Biochemist: Our target is a PIN domain-containing protein from Cyanophyceae: MLDTHTFIWYSEGLPNLPNPIRIAIEDADQAYVSIVSLWEIAIKVSLGKLALQADYTTLESGLLSARLTLLPISFDDTVGVISLPSHHRDPFDRILVAQAINLNCPLVSRDSILDAYPVQRSWV

The starting design is an antibody Fv: VH: EVQLVQSGAEVKKPGSSVKVSCKASGGSFRNYSISWVRQAPGQGLEWMGGIAPTTGKTNYAQKFQGRVTITADESTSTAYMELSSLRSEDTAVYYCAREDTYEDVIDSWGQGTLVTVSS VL: NFMLTQPHSVSESPGKTVTISCTRSSGSIGSSDVYWYQQRPGSAPTTVIYRNDERFSGVPDRFSGSIDSSSNSASLTISGLKTEDEADYYCQSWSWSTFEDVFGGGTKLTVL

The two are predicted to dock like this:
């Protein structure tokens, strides 16, 4: 599963994403992006804090064309948030971590603060 | 390398307005946001607001809401900050800063523009 | 909205290590990323640390950032102090309640 920054970097072809990570995402049988990441992006775009090359309204079709799977939030994901340690309180990151745990998949993120959670963080 | 070049120092009377410009030299504002930060003499940094030049979306600090207007002209790579109803406590150096929105990091600061408000 | 409290000044000798604290008054320090800026006298600020612990391009590895949830604070640590490190340092974070960037009051670092 990609975190929000990894998704932005992957979808817009940015050098911020190291080649080994890009290849790993492209070669994966399943690569996920959460609806929570799209929500975070929408908030930042609306506040002038994020300027995408693409129009926000094209992000869903773009991620599908890139063979990414868009995940909804499940009730079980919200239950998972309750049991997470209080190391980090960013609600977007906490729900992404809960989703990755529930799916038993790695979370692709450069953010080492996420190592405080019971999730496998993937970054080279 | 991008340089942010701001307009020159200004002396203003209370109740008037000031408009400070910030031009990117050797780059553009595409995929960036521009923030305005001020610093009163001997004081700390204070965020005023920002703009995404590509979309025109703005965000203002509550303290300045109603007095500050931030605009941008993408074709000239220039951002503007206008502060109205000036008071003596608005005497400060006004900085523009360019944020790489892909990394959430300010990668360039303007040289600053001193605005002095005196009677 | 919250405040970020920094010590007004710190001083230390060349070659030593200094830590500048940044304490959040309400809500969790971890709810938003913390940034650090250096401002030398008469100059514009420059970015030192972004996203809690990442060094900006050209910043020496003797600069590091950290978060301490138990004290609700962030820290900038400068090891191997040099006289050129003498500057004002500001922390900054984002407020989700007001949608604003919030700066700390600043810390004057003196290298004696």
């Amino acid at each position: 599963m990609l975190d929000t920054h990894t998704f932005i970097w992957y979808s817009e072809g940015l050098p911020n994403l190291p080649n080994p990570i890009r290849i790993a995402i492209e070669d994966a049988d399943q690569a996920y992006v959460s609806i929570v990441s799209l929500w975070e992006i929408a908030i930042k775009v609306s506040l002038g804090k994020l300027a995408l090359q693409a129009d926000y309204t094209t992000l869903e079709s773009g991620l599908l064309s890139a063979r990414l799977t868009l995940l909804p939030i499940s009730f079980d994901d919200t239950v998972g948030v309750i049991s997470l340690p209080s190391h980090h309180r960013d609600p977007f990151d906490r729900i992404l971590v809960a989703q990755a745990i529930n799916l038993n998949c790695p979370l692709v993120s450069r953010d080492s603060i996420l190592d405080a959670y019971p999730v496998q963080r993937s970054w080279v | 390398e991008v340089q942010l070049v701001q307009s020159g120092a200004e002396v203003k009377k209370p109740g008037s307005s000031v408009k400070v410009s910030c031009k990117a030299s050797g780059g553009s504002f595409r995929n960036y946001s521009i923030s305005w930060v001020r610093q009163a003499p001997g004081q700390g940094l204070e965020w005023m607001g920002g703009i995404a030049p590509t979309t025109g979306k703005t965000n203002y600090a509550q303290k300045f809401q109603g007095r500050v207007t931030i605009t941008a002209d993408e074709s000239t790579s220039t951002a503007y900050m206008e502060l109205s109803s000036l008071r003596s406590e608005d005497t400060a150096v006004y900085y523009c800063a360019r944020e790489d929105t892909y990394e959430d990091v300010i990668d360039s600061w303007g040289q600053g523009t001193l605005v002095t408000v005196s009677s | 909205n919250f405040m970020l409290t920094q010590p007004h000044s710190v001083s230390e000798s060349p070659g030593k290590t200094v830590t500048i604290s940044c304490t959040r008054s309400s809500g969790s320090i971890g709810s938003s990323d913390v940034y650090w800026y250096q401002q030398r006298p008469g100059s514009a600020p420059t970015t030192v640390i972004y996203r809690n612990d990442e060094r900006f391009s050209g910043v020496p590895d003797r600069f590091s950032g950290s978060i301490d949830s138990s004290s609700n604070s962030a820290s900038l640590t400068i090891s191997g102090l040099k006289t050129e490190d003498e500057a004002d340092y500001y922390c900054q974070s984002w407020s989700w309640s007001t949608f604003e960037d919030v700066f700390g009051g600043g810390t004057k670092l003196t290298v004696l």

How does it sit?

Structural biologist: The structures and effects on binding are a model's predictions, presumably reasonable but not measured. Numbering is sequential along each chain, with H: and L: marking heavy and light residues and no prefix for the target.

In CDR-H3, H:Y102 rests against I8, E12 and L14, while H:E99, H:E103 and H:D104 form salt bridges with K49, R110 and K44, respectively. CDR-L3 covers L47, K49 and F92, and CDR-L1 meets the loop around R89.

Biochemist: What happens with N to H at position H:31 and F to G at position L:99?

Structural biologist: This variant outperforms the start in silico and becomes the parent sequence. In CDR-L3, L:F99 leans on L47, whereas the glycine hydrogen-bonds to K49 through its backbone. H:E99 loses its salt bridge to that lysine. Position H:31, in CDR-H1, only grazes the target either way. Glycine may let the loop settle around K49, but neither mutation is tested alone.

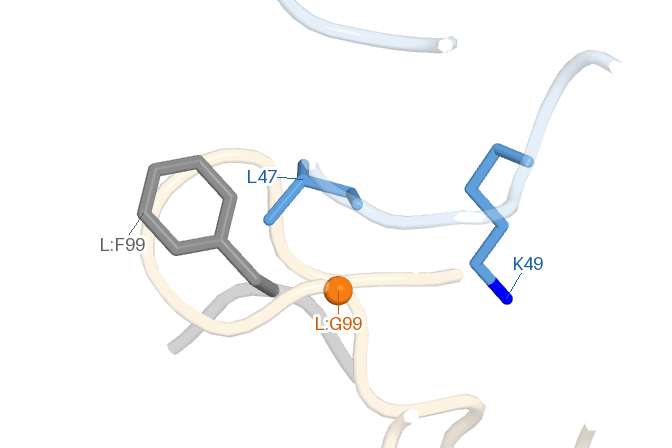
F to G at position L:99 near L47 and K49, with the old side chain gray, the new one orange and target residues blue. Dashes in these pictures mark polar contacts in a single prediction; the text counts only contacts that most of the models share.

Biochemist: And W to E at position L:96?

Structural biologist: It is predicted to bind worse, so tryptophan stays. Its ring lies against E40, I43, K44 and F92, while glutamate merely brushes L47. A small, charged side chain probably cannot cover that partly hydrophobic patch.

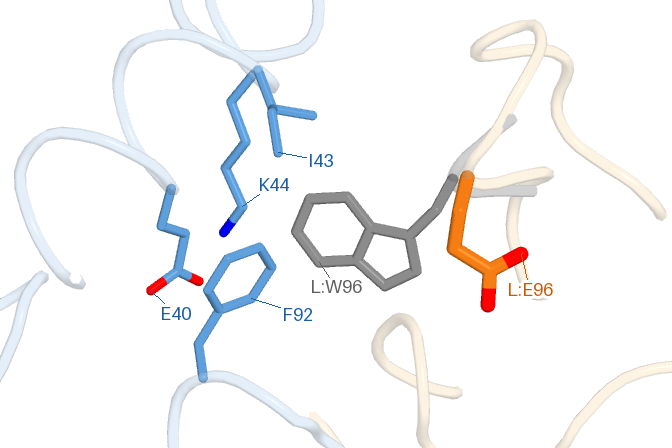
W to E at position L:96, with E40, I43, K44 and F92.

Biochemist: What about E to R at position H:99 with D to E at position H:104?

Structural biologist: The pair is predicted to bind better, and both carry forward. H:E99 has no stable partner in the parent sequence, but arginine lies along K49 and hydrogen-bonds to its backbone. The longer acid at H:104 keeps the hydrogen bond to H5 and the salt bridge with K44. H:Y102 also trades some packing for hydrogen bonds to E12 and Q53. Either mutation could be responsible.

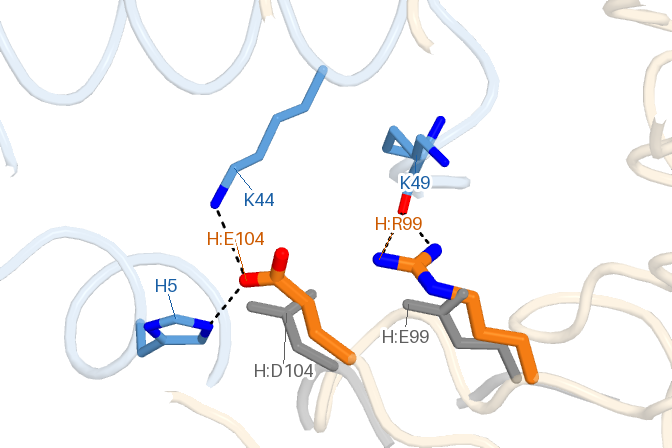
E to R at position H:99 and D to E at position H:104, with H5, K44 and K49.

Biochemist: How does K to Y at position H:57 fare?

Structural biologist: About the same in silico, so lysine remains. This CDR-H2 position exchanges a hydrogen bond to the S46 backbone for packing against V45, apparently an even trade.

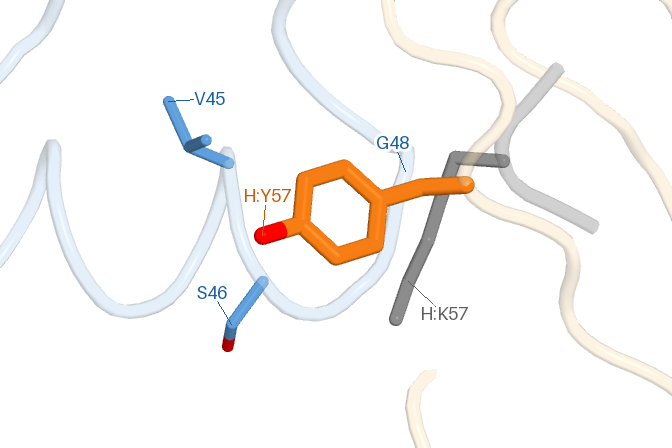
K to Y at position H:57, with V45, S46 and G48.

Biochemist: And R to F at position H:30 with E to Y at position H:104?

Structural biologist: That variant underperforms badly in silico and is dropped. It cannot be placed reliably on the target, so its contacts are unknown. In the parent sequence H:R30 only skims A51, while H:E104 engages H5 and K44, making the lost acid the likelier cause.

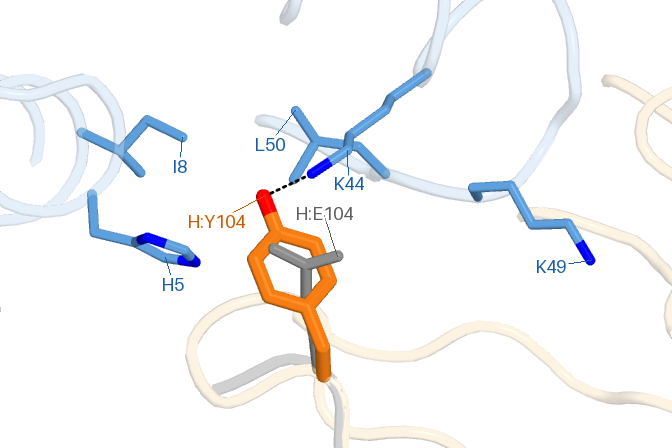
E to Y at position H:104, with H5, I8, K44, K49 and L50.

Biochemist: What of E to R at position H:104 with S to N at position L:31?

Structural biologist: It is predicted to bind far worse than the parent sequence, which stands. Again the placement is uncertain. Arginine would bring positive charge toward K44 where an acid pairs with it, although disturbing the contact between L:S31 and R89 may also matter.

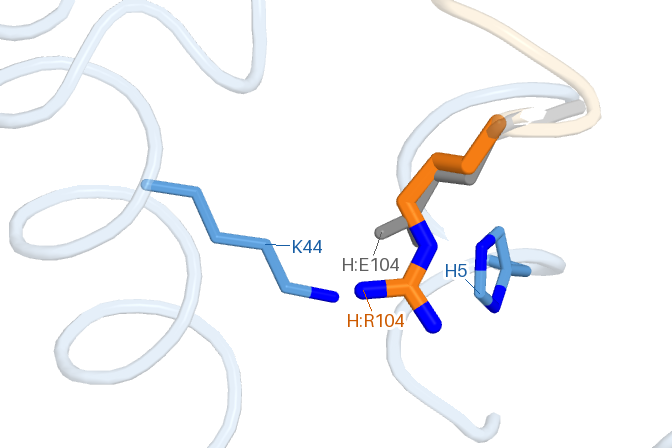
E to R at position H:104, overlaid on the parent sequence's pose, with H5 and K44.

Biochemist: And T to R at position H:101 with S to R at position L:31?

Structural biologist: This underperforms by a wide margin in silico, and neither is kept. H:T101 nestles against K49 and L50 and hydrogen-bonds to the A51 backbone. Arginine touches L50 and A51 without that bond, and H:R99 loses its hold on K49 while remaining near its positive charge. Position L:31 gives up R89 for a glancing contact with P91. Added bulk and charge may both suit this basic surface poorly.

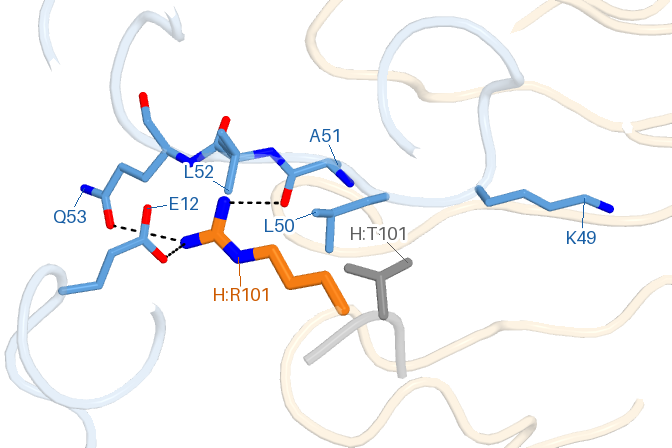
T to R at position H:101, with E12 and K49 through Q53.

Biochemist: What does T to W at position H:58 do?

Structural biologist: It outperforms the parent sequence in silico and is carried forward. Threonine makes no lasting contact, and tryptophan only brushes S46 and L47, while H:A52 comes to rest against G48. CDR-H2 may sit more favorably, but the contacts don't clearly explain the gain.

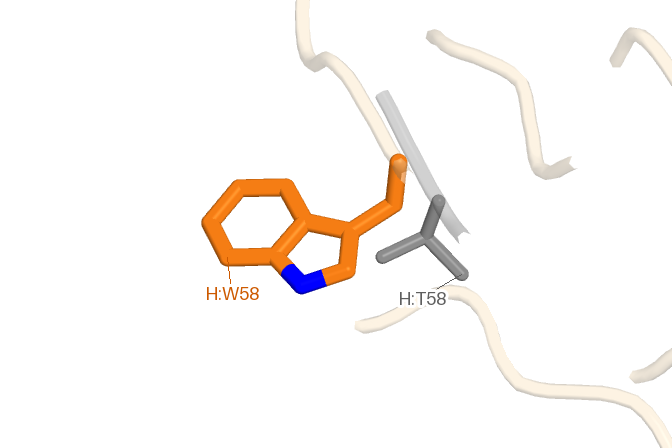
T to W at position H:58, with no target residue close enough to draw.

Biochemist: And Y to M at position H:102?

Structural biologist: Predicted binding is essentially unchanged, and tyrosine stays. Methionine retains the packing against I8 and L14 and the backbone hydrogen bond to W9. Tyrosine's hydrogen bonds to E12 and Q53 go, but H:H31 and H:R30 pick up those partners, perhaps compensating.

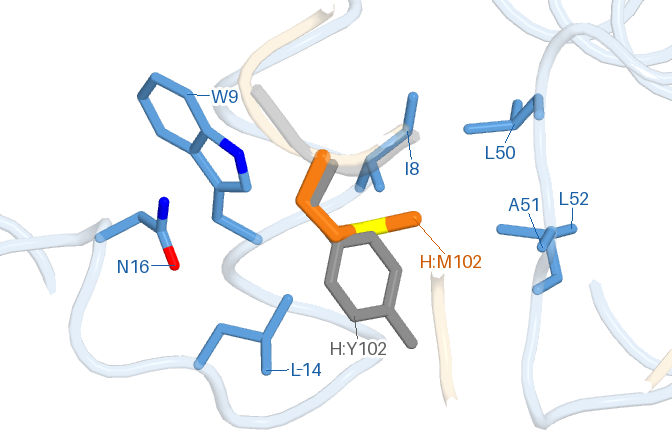
Y to M at position H:102, with target residues including I8, W9 and L14.

Biochemist: How about K to L at position H:57 with D to M at position L:53?

Structural biologist: They come out level in silico, so neither is adopted. Leucine sits against V45, which lysine only skims. In CDR-L2, methionine removes an acid near D111 and contacts I113. Both look chemically sensible, yet together they bring no evident gain.

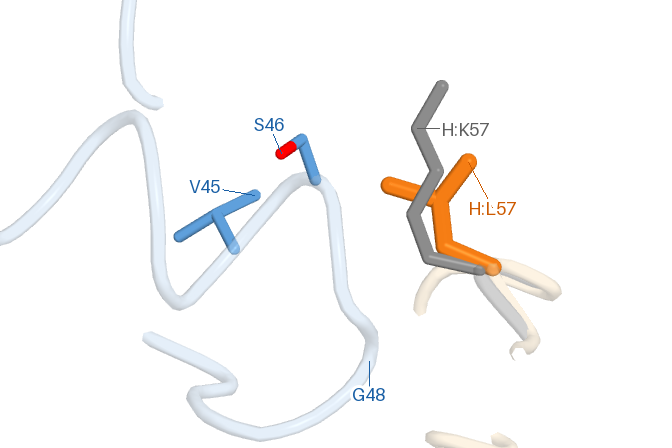
K to L at position H:57, with V45, S46 and G48.

Biochemist: And D to T at position L:53?

Structural biologist: It is predicted to bind about equally, leaving the parent sequence in place. Threonine hardly reaches D111 and removes the like charge beside it, so that repulsion probably costs little.

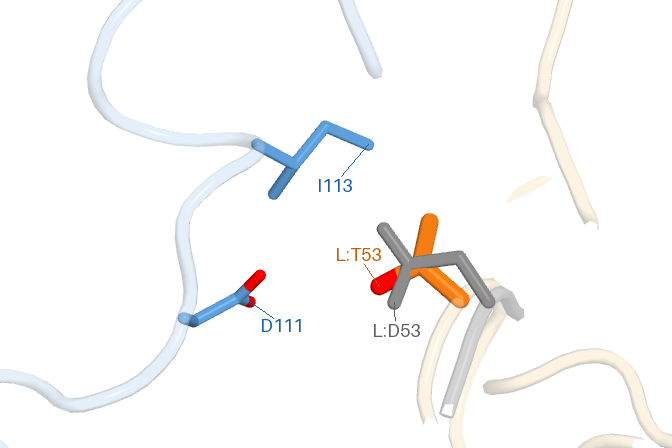
D to T at position L:53, with D111 and I113.

Biochemist: What about W to L at position H:58 with S to Y at position L:31?

Structural biologist: The variant underperforms in silico and is set aside. Leucine loses tryptophan's light touch on S46 and L47, and H:A52 leaves G48. Tyrosine, like serine here, only grazes R89 and P91. That fits a benefit from tryptophan, though tyrosine may share the blame.

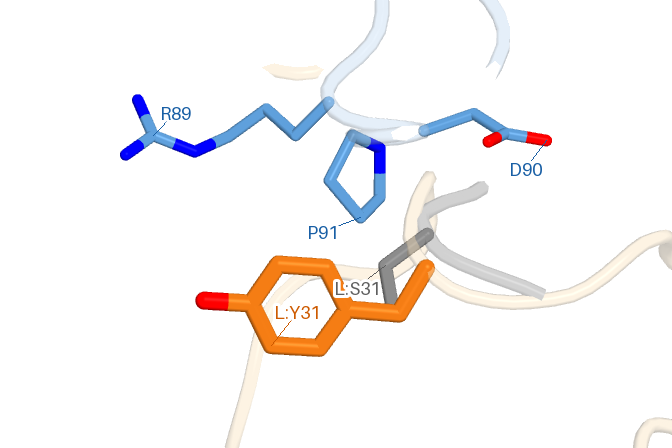
S to Y at position L:31, with R89, D90 and P91.

Biochemist: And I to L at position H:51?

Structural biologist: There is no real difference in silico, so isoleucine stays. It has only a faint contact with G48, and leucine has no consistent one, suggesting little direct role at the interface.

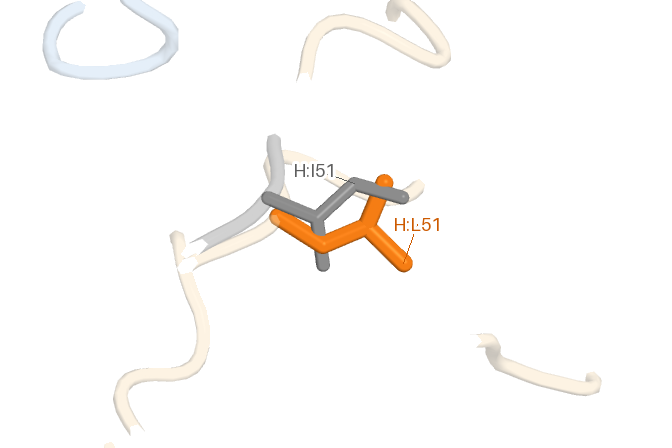
I to L at position H:51, with no target residue near enough to show.

Biochemist: What comes of K to S at position H:57 with G to S at position L:30?

Structural biologist: It is predicted to bind much worse, and neither is retained. H:S57 replaces lysine's loose contacts with a hydrogen bond to the V45 backbone. L:S30 keeps glycine's backbone bond with D90, adds packing against H88 and R89, and hydrogen-bonds to the R89 backbone. These contacts don't explain the loss. CDR-L1 may need a conformation that glycine adopts more easily.

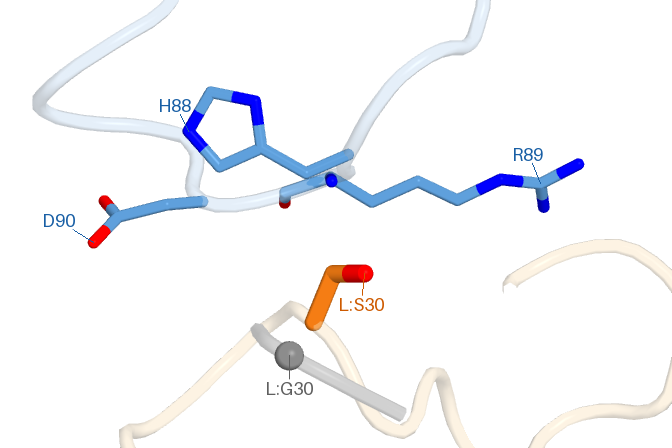
G to S at position L:30, with H88, R89 and D90.

Biochemist: And G to P at position L:30 with W to Y at position L:94?

Structural biologist: This greatly underperforms the parent sequence in silico and is discarded. Proline keeps the D90 backbone bond and touches H88 and R89, but tyrosine loses tryptophan's packing against K44 and K49. The lost packing, a stiffer CDR-L1 or both could account for it.

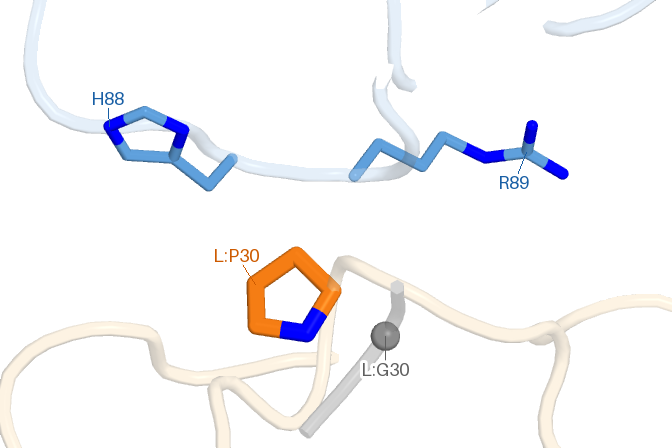
G to P at position L:30, with H88 and R89.

Biochemist: Which design is best overall?

Structural biologist: This one, predicted to bind far better than the start: VH: EVQLVQSGAEVKKPGSSVKVSCKASGGSFRHYSISWVRQAPGQGLEWMGGIAPTTGKWNYAQKFQGRVTITADESTSTAYMELSSLRSEDTAVYYCARRDTYEEVIDSWGQGTLVTVSS VL: NFMLTQPHSVSESPGKTVTISCTRSSGSIGSSDVYWYQQRPGSAPTTVIYRNDERFSGVPDRFSGSIDSSSNSASLTISGLKTEDEADYYCQSWSWSTGEDVFGGGTKLTVL

It carries H:H31, H:W58, H:R99, H:E104 and L:G99, and its interface is modelled with confidence.

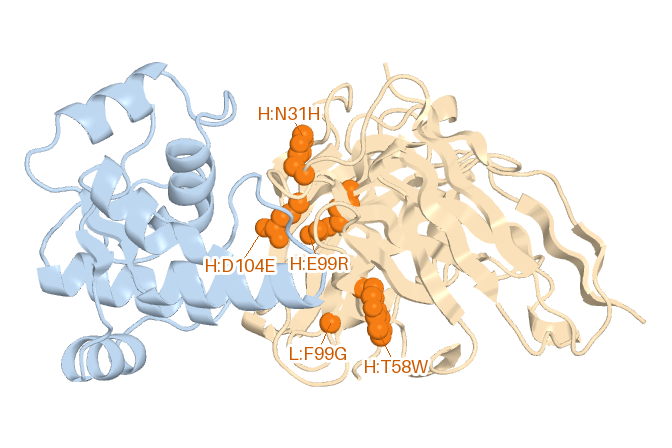
The final complex, with the target pale blue, the binder pale orange and side chains that differ from the start as orange spheres.

Biochemist: So what does this target want from a binder?

Structural biologist: The predictions favor acids facing its basic residues: H:E104 at K44, L:D101 at K49, and H:E103 and L:E54 at R110. They favor broad tryptophan rings, with L:W96 over I43 and F92, L:W94 along K44 and K49, and H:W58 at the rim. Around K49 and A51, they favor hydrogen bonds involving backbone atoms, made by H:R99, H:T101 and L:G99. Either tyrosine or methionine at H:102 can cover I8 and L14, while H:51, L:53 and H:57 tolerate some change.

They argue against putting an acid at L:96. Less certainly, because these mutations come in pairs, they disfavor losing the acid at H:104, placing arginine at H:101, shrinking L:W94, or enlarging L:G30 and L:S31.